# A Nanobody on a Copia-like Domain: Reading the Interface Side Chain by Side Chain

## The starting interface

The target was a retrotransposon Copia-like N-terminal domain-containing protein from Pentapetalae, possibly one domain of the full protein. The binder was a nanobody. Both chains are numbered sequentially as shown, not by an antibody scheme.

Target sequence: MVLVSKVLEGDNYSTWSRAMRISLSAKNKIGFVTVSIKPPSSTDDSFPLWQRCNDMVISWLLNSIHLNIASSVIYVETATEIWADLQERFSQGTIQEFIKSSETLWNMSRGNN

Starting design: DVQLVESGGGLVQAGGSLGLSCAASGTIDSDSVMGWYRQAPGKQREMVATSINEQFSRYADSAKGRFTISRDNAKNTVYLQMNSLKPEDTAVYYCNYVYDDDYGKLQDYWGQGTQVTVSS

Backbone model:
Amino acid sequence: MVLVSKVLEGDNYSTWSRAMRISLSAKNKIGFVTVSIKPPSSTDDSFPLWQRCNDMVISWLLNSIHLNIASSVIYVETATEIWADLQERFSQGTIQEFIKSSETLWNMSRGNN
Amino acid sequence: DVQLVESGGGLVQAGGSLGLSCAASGTIDSDSVMGWYRQAPGKQREMVATSINEQFSRYADSAKGRFTISRDNAKNTVYLQMNSLKPEDTAVYYCNYVYDDDYGKLQDYWGQGTQVTVSS
């Protein structure tokens, strides 16, 4: 299942992350990326079911990102770890695009007087 | 309801190979998680291999490099190829199928199990 209309390609993190959060919330799984659903101890009877649900969220995340990006994160054990890695790697690029867009708008405004 | 039927278990000598299969009634969703678990006498059931989706799988440390999970969604079937078998692999092997229903609730199904016995 693909939860977003456009996969993460590196320069669309802000749009992708918002769409993905909305979709995960709709499936009642946002807690797997916000750390509000913490993994139980590996010896706890609830751990196997938690792990399978965590793996399901991982499947959705991997299907929502470009294959080249997915191959770099397939070794992590938790959806939280994948989410944090994508934020660290790609959220700064979104900041740079915003700064460049603001500079363009500012230059256009200055030319009027 | 989903029914899971395991097959392929049996007796094999150490160092040998064995292939397990598990057929599910109905259609396997592409975002479902399927896997193999095992339970040895006097031990808790443990994960052996999990197919996260068609591209990605997870393995227990004891299975890495020796076991391969694969799935055929068209046949509603998951497979476990076990190579270089050791006596400590002796257990009942269970198939597991998990999917997220329309209400966001996990549905969790188990097969009846198939016995694998590895002699030294």
């Amino acid at each position: 299942m693909v939860l977003v209309s456009k996969v993460l390609e590196g320069d669309n993190y802000s749009t992708w992350s918002r769409a993905m959060r909305i979709s995960l919330s709709a499936k009642n799984k946002i807690g797997f990326v916000t750390v509000s659903i913490k993994p139980p101890s590996s010896t706890d009877d609830s751990f196997p079911l938690w792990q399978r649900c965590n793996d399901m969220v991982i499947s959705w995340l991997l299907n929502s990102i470009h294959l080249n990006i997915a191959s770099s994160v397939i070794y992590v054990e938790t959806a939280t770890e994948i989410w944090a890695d994508l934020q660290e790697r790609f959220s700064q690029g979104t900041i740079q695009e915003f700064i460049k867009s603001s500079e363009t708008l500012w230059n256009m405004s200055r030319g009027n007087n | 309801d989903v029914q899971l039927v395991e097959s392929g278990g049996g007796l094999v000598q150490a160092g040998g190979s064995l292939g397990l299969s598990c057929a599910a009634s109905g259609t396997i969703d592409s975002d479902s998680v399927m896997g193999w678990y095992r339970q040895a006498p006097g031990k808790q059931r443990e994960m052996v291999a999990t197919s996260i989706n068609e591209q990605f799988s997870r393995y227990a440390d004891s299975a890495k490099g020796r076991f391969t999970i694969s799935r055929d969604n068209a046949k509603n079937t998951v497979y476990l190829q076990m190579n270089s078998l050791k006596p400590e692999d002796t257990a009942v092997y269970y198939c597991n199928y998990v999917y997220d229903d329309d209400y966001g609730k996990l549905q969790d199904y188990w097969g009846q199990g198939t016995q694998v016995t590895v002699s030294s």

All structures here were modelled and all effects on binding calculated; no experiment stands behind either.

The starting nanobody sat mostly on target helices and used all three CDRs. In CDR1, Asp31 packed on the target's Met1 and Val33 on its Asp55 and Met56. In CDR2, Phe56 lay against the target's Leu62 and Ile74, while Arg58 formed a salt bridge with its Asp55. CDR3 paired charges: binder Asp100 with target Lys27 and Lys29, and binder Asp108 with target Arg52. Each mutant below was compared with the current lead, which at first was this design.

## CDR2 and CDR3 around the target's Asp55 and Met56

The first mutant was I52W/L106V. In CDR2, Ile52 had packed on the target's Asp55 and Ser59; in CDR3, Leu106 had packed on Cys53 and Met56. The pair was predicted to improve binding greatly and became the current lead. Trp52 now hydrogen-bonded to Asp55 and also packed on Ile58, Leu62 and Ile74, while Val106 added Leu49 to its partners. The larger aromatic side chain probably covered more of the target's hydrophobic surface, though the two replacements were not separated.

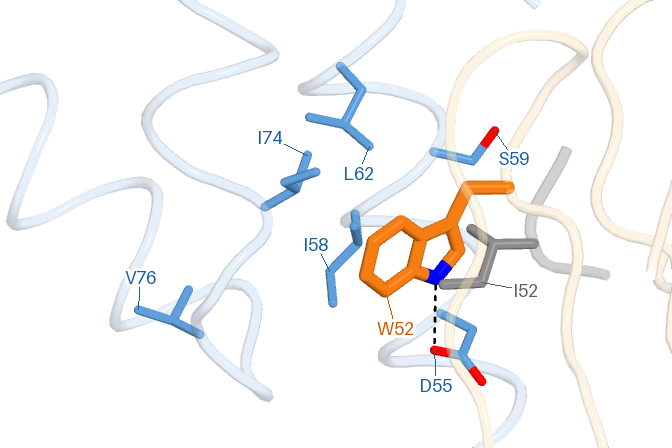
Close-up of I52W, with the old side chain in gray, the new one in orange, and target residues including Asp55, Ile58, Leu62 and Ile74 in blue. Here and below, any dashes link polar atoms that lie close in one sampled model; the text goes by what most predictions agree on, which may be fewer bonds.

Next came V33I/V106W. Val33 touched the target's Asp55, and Val106 packed on Leu49, Cys53 and Met56. Binding was predicted to be greatly impaired, and the lead stayed. The model gave no trustworthy placement, so no new contacts could be read. Tryptophan may simply have been too bulky at 106, but V33I came with it.

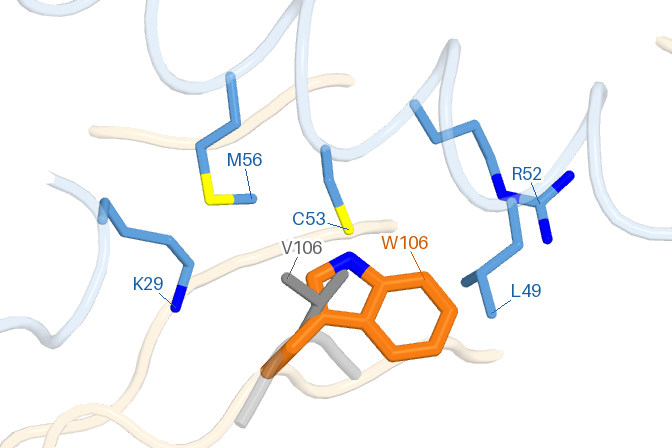
Close-up of V106W near the target's Leu49, Arg52, Cys53 and Met56.

## CDR1 at the target's Met1, and CDR2 at its hydrophobic patch

D29T/D31Y/D108E changed three acidic residues. Asp29 only grazed the target's Met1, Asp31 made backbone hydrogen bonds to Ser59 and Asn63, and Asp108 held its salt bridge with Arg52. This mutant was predicted to leave binding about unchanged, so the lead was kept. Tyr31 packed on the target's Met1, Val2, Trp60 and Asn63 and hydrogen-bonded to the backbone of Met1; Thr29 had no steady contact. Glu108 kept the salt bridge, as its matching charge would suggest. Why the added packing by Tyr31 brought no gain is not clear from the contacts.

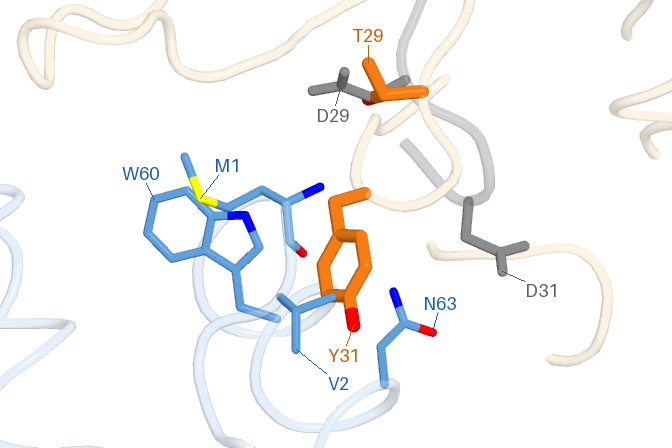
Close-up of D31Y and D29T near the target's Met1, Val2, Trp60 and Asn63, with the old binder laid onto the new pose.

T50S/F56D followed, both in CDR2. Thr50 packed on the target's Asp55, and Phe56 on a patch made of Leu62, Leu67, Ala70, Ser71 and Ile74. The mutant was predicted to impair binding severely and was dropped. Its modelled pose was unreliable. A negative charge probably suited that largely hydrophobic patch poorly, although T50S may have contributed.

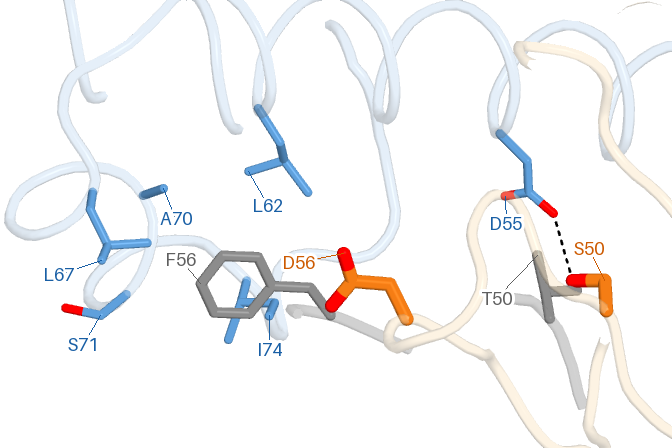
Close-up of F56D and T50S near the target's Asp55, Leu62, Leu67 and Ile74.

D31N/W52I put isoleucine back at 52, where Trp52 had hydrogen-bonded to the target's Asp55 and packed on Asp55, Ile58, Ser59, Leu62 and Ile74. Asp31 still made its backbone bonds to Ser59 and Asn63. Binding was predicted to be impaired, and the lead held. Ile52 packed only on Ile58 and Ser59, keeping its backbone bond to Ser59, while Asn31 kept only the backbone bond to Ser59. The smaller, nonpolar side chain at 52 likely cost contact, but D31N could share the blame.

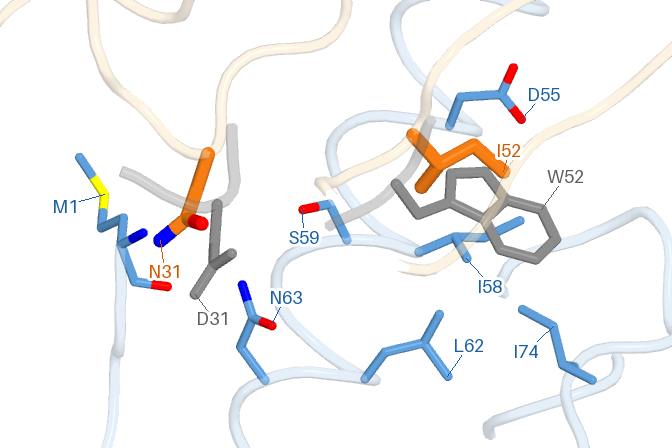
Close-up of W52I and D31N near the target's Asp55, Ile58, Leu62, Asn63 and Ile74.

F56Y/Y99W kept both positions aromatic. Phe56 still lay on the hydrophobic patch, while Tyr99 in CDR3 made only marginal contact with the target's Met56. A large loss of binding was predicted, and the current lead survived. No dependable pose emerged. Tyrosine's added hydroxyl may have been unwelcome among the target's hydrophobic side chains, but Y99W cannot be excluded as the cause.

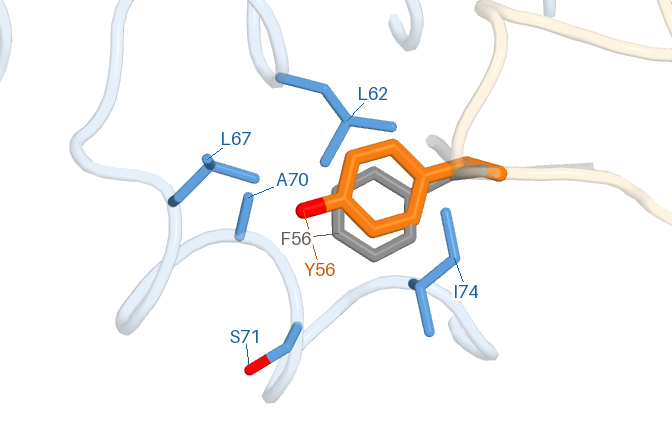
Close-up of F56Y near the target's Leu62, Leu67, Ala70, Ser71 and Ile74.

## Small changes and large ones across the three loops

D31S/G104A/V106I touched CDR1 and CDR3. Asp31 made its two backbone bonds, Gly104 made a backbone hydrogen bond to the target's Lys29, and Val106 packed on Leu49, Cys53 and Met56. Predicted binding barely moved, and the lead was retained. Ser31 hydrogen-bonded to the backbone of Met1 and packed on that residue. Ala104 kept the bond to Lys29 and packed on Lys27, while Ile106 lost Leu49. These modest changes in size may have roughly balanced out.

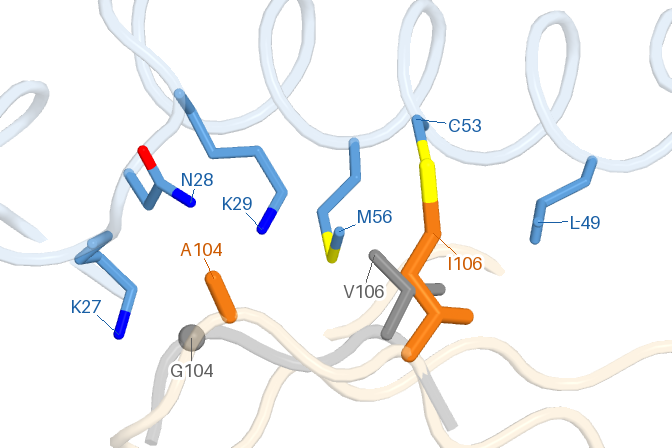
Close-up of V106I and G104A near the target's Lys27, Lys29, Leu49, Cys53 and Met56.

W52R/N53T replaced two CDR2 neighbours. Trp52 had its broad contact and its bond to the target's Asp55; Asn53 hydrogen-bonded to Asn63. The mutant was predicted to impair binding greatly and was set aside. The model could not place it with confidence. Arginine gave up the aromatic surface facing Ile58, Leu62 and Ile74, a likely cost even with Asp55 nearby, but the effect of N53T was not isolated.

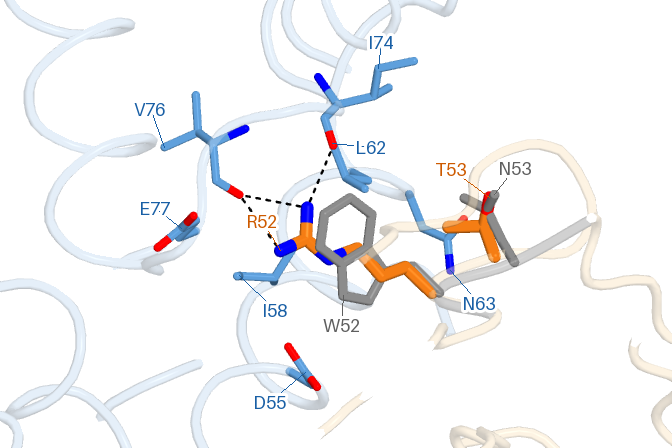
Close-up of W52R and N53T near the target's Asp55, Ile58, Leu62, Asn63 and Ile74.

In F56I/Y103D/V106L, Phe56 again started on the hydrophobic patch and Val106 on the target's Leu49, Cys53 and Met56, while Tyr103 had no steady partner. Binding was predicted to suffer badly, leaving the lead in place. Once more the pose was too uncertain to read. Isoleucine is hydrophobic but smaller than phenylalanine and has no ring, which may have mattered; with three replacements, the cause stays open.

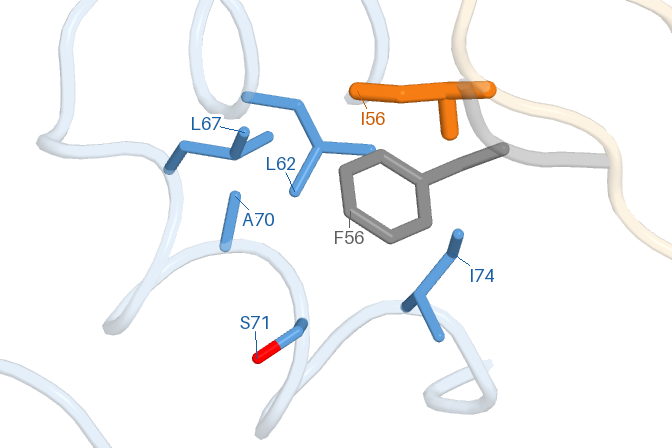
Close-up of F56I near the target's Leu62, Leu67, Ala70, Ser71 and Ile74.

## CDR3 and the target's basic residues

D100Y/D108Y removed two acids from CDR3. Asp100 formed salt bridges with the target's Lys27 and Lys29 and packed on Met56 and Trp60; Asp108 paired with Arg52. The double mutant was predicted to impair binding by a wide margin, so the lead remained. The nanobody settled in a different pose, with Tyr100 on the target's Phe32, Ile37, Leu49, Trp50 and Cys53. Tyr108 packed on Asp45 and hydrogen-bonded to the backbone of Ser46. Losing both negative charges probably weakened the original pose's hold on the basic residues.

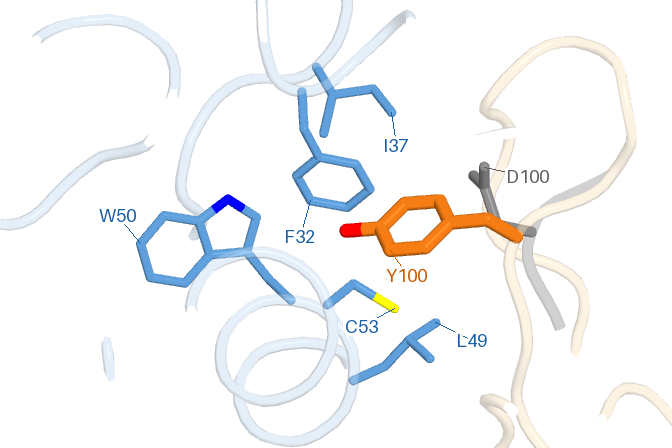
Close-up of D100Y near the target's Phe32, Ile37, Leu49, Trp50 and Cys53, with the old binder laid onto the new pose.

D31H/G104S returned to two familiar positions. Asp31 was making backbone bonds to the target's Ser59 and Asn63, and Gly104 one to Lys29. This mutant was predicted to improve binding and became the current lead. His31 packed on Met1, Val2 and Asn63, with backbone bonds to Met1 and Ser59. Ser104 kept its backbone bond to Lys29, and its side chain hydrogen-bonded to the backbone of Ala26 and Lys27. Serine's hydroxyl, absent in glycine, plausibly helped, but credit cannot be divided between the two.

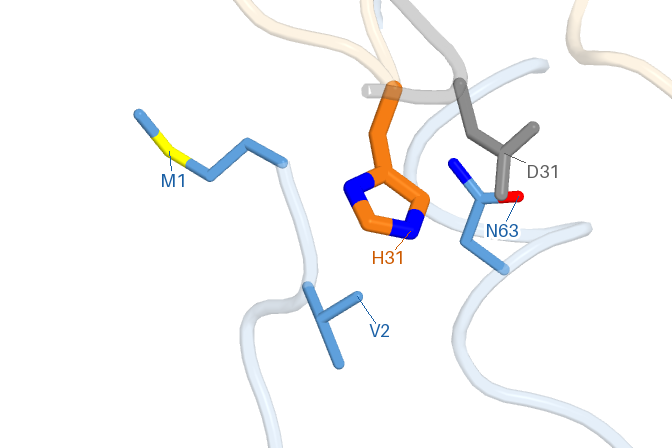
Close-up of D31H near the target's Met1, Val2 and Asn63.

D100W/S104R then tested the same corner. Asp100 had its salt bridges with Lys27 and Lys29, and Ser104 its bonds to the backbone of Ala26 and Lys27. Binding was predicted to be impaired; the lead stood. Trp100 packed on the target's Met1, Lys27, Met56 and Trp60 but had no salt bridge, and Arg104 found no steady contact. Removing a negative charge and adding a positive one near two lysines was probably unfavorable.

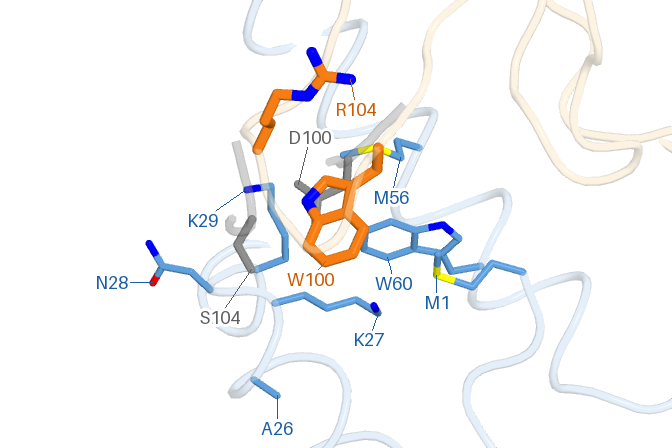
Close-up of D100W and S104R near the target's Lys27, Lys29, Met56 and Trp60.

## Around Asp55 again, from CDR1, CDR2 and CDR3

T50Q/R58Y altered two CDR2 residues that met the target's Asp55: Thr50 packed on it, and Arg58 formed a salt bridge with it. The prediction was a large impairment of binding, and the lead was unchanged. No pose could be trusted. Tyrosine cannot supply the positive charge that had paired with Asp55, a likely part of the loss, though T50Q was changed too.

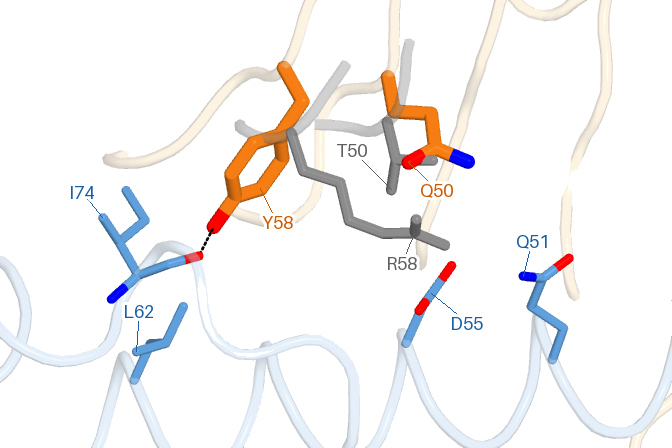
Close-up of R58Y and T50Q near the target's Gln51, Asp55, Leu62 and Ile74.

D29S/V33A/N96S trimmed three side chains. Asp29 hydrogen-bonded to the backbone of the target's Met1, Val33 packed on Asp55 and Met56, and Asn96 just brushed Arg52. Together they were predicted to improve binding greatly, giving a new current lead. Ser29 lost its contact, Ala33 kept both partners, and Ser96 hydrogen-bonded to Arg52. Elsewhere, Ser30 gained a backbone bond to Asn63 and His31 packed on Trp60, while Asp100 let go of Lys27 but held Lys29. These mixed changes do not clearly explain so large a gain.

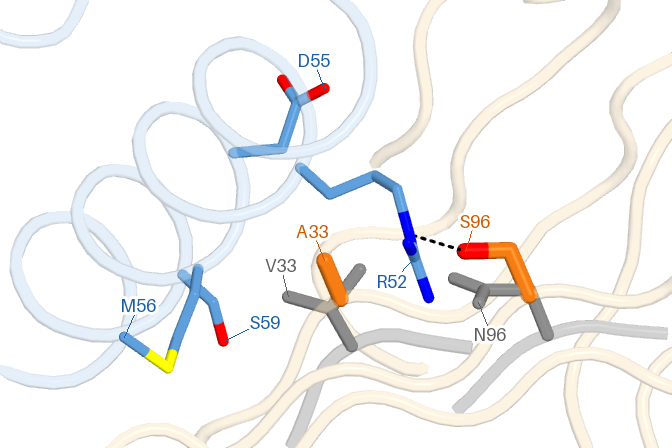
Close-up of V33A and N96S near the target's Arg52, Asp55, Met56 and Ser59.

S30T/T50Y came next. Ser30 made its backbone bond to the target's Asn63, and Thr50 packed on Asp55. Binding was predicted to be greatly impaired, and the lead was kept. The modelled placement was again unreliable. Smaller serine and longer glutamine at 50 had also appeared in failing mutants, so size alone does not explain the pattern.

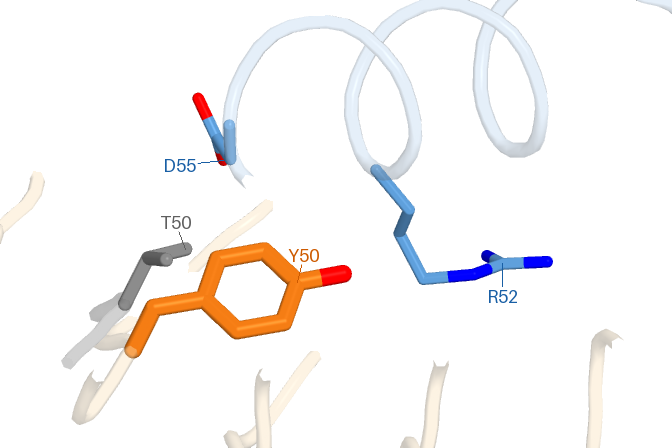
Close-up of T50Y near the target's Arg52 and Asp55.

Finally, A33S/Y99G/S104N was built on the lead. Ala33 packed on the target's Asp55 and Met56, Tyr99 only skimmed Met56, and Ser104 packed on Lys27. The mutant was predicted to impair binding and was not adopted. Ser33 lost Met56, Gly99 still only skimmed it, and Asn104 made only slight contacts. Backbone bonds from Ser30 and Ser32 to Asn63 and Ser59 also disappeared. A polar hydroxyl at 33 may have suited Met56 less well than alanine, but three replacements were entangled.

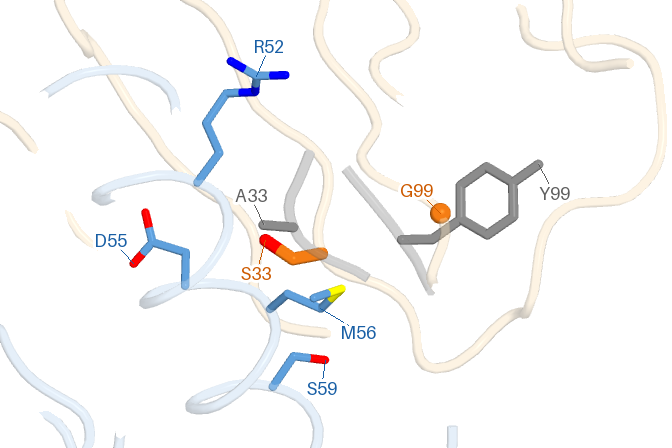
Close-up of A33S and Y99G near the target's Arg52, Asp55, Met56 and Ser59.

## The finished interface

The overall best was the D29S/V33A/N96S mutant, which also carried I52W, L106V, D31H and G104S. It was predicted to bind far better than the starting design.

Final design: DVQLVESGGGLVQAGGSLGLSCAASGTISSHSAMGWYRQAPGKQREMVATSWNEQFSRYADSAKGRFTISRDNAKNTVYLQMNSLKPEDTAVYYCSYVYDDDYSKVQDYWGQGTQVTVSS

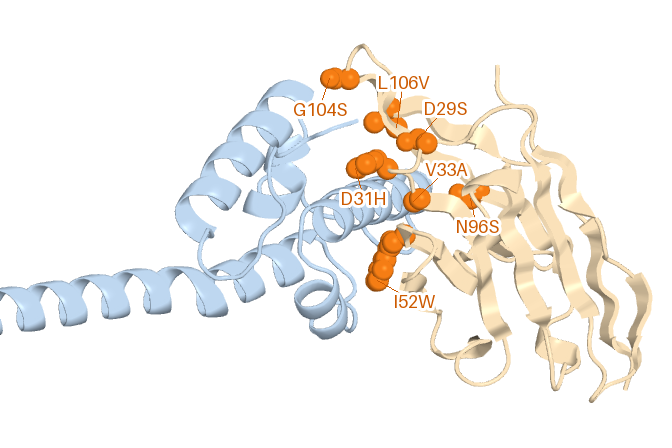
The whole final complex, with the target in pale blue, the binder in pale orange, and side chains that differ from the start as orange spheres.

## What this target wants from a binder

The predictions favor a large aromatic at binder position 52, where tryptophan reached the target's Asp55, Ile58, Leu62 and Ile74. Mutants with isoleucine or arginine there fared worse, though always alongside other replacements. They also favor keeping Phe56 on the target's hydrophobic patch: aspartate, tyrosine and isoleucine each appeared in a badly impaired mutant, again never alone.

Charge should match the target. Acids at 100 and 108 suit its Lys27, Lys29 and Arg52; glutamate at 108 seemed tolerable. Arg58 suits Asp55, on the evidence of one paired test. Thr50 is best left alone, since every mutant that changed it was predicted to fail, for reasons the contacts do not settle.

Small residues look best at 33 and 104. Alanine at 33 and serine at 104 belong to the best design, while isoleucine or serine at 33, and arginine or asparagine at 104, came in weaker mutants. Position 106 accepted valine and probably isoleucine, but tryptophan looks risky. Position 31 was forgiving, with histidine in the best design. What to avoid, then, is charge on the hydrophobic patch, lost acids facing the basic residues, and bulk at 33 or 106.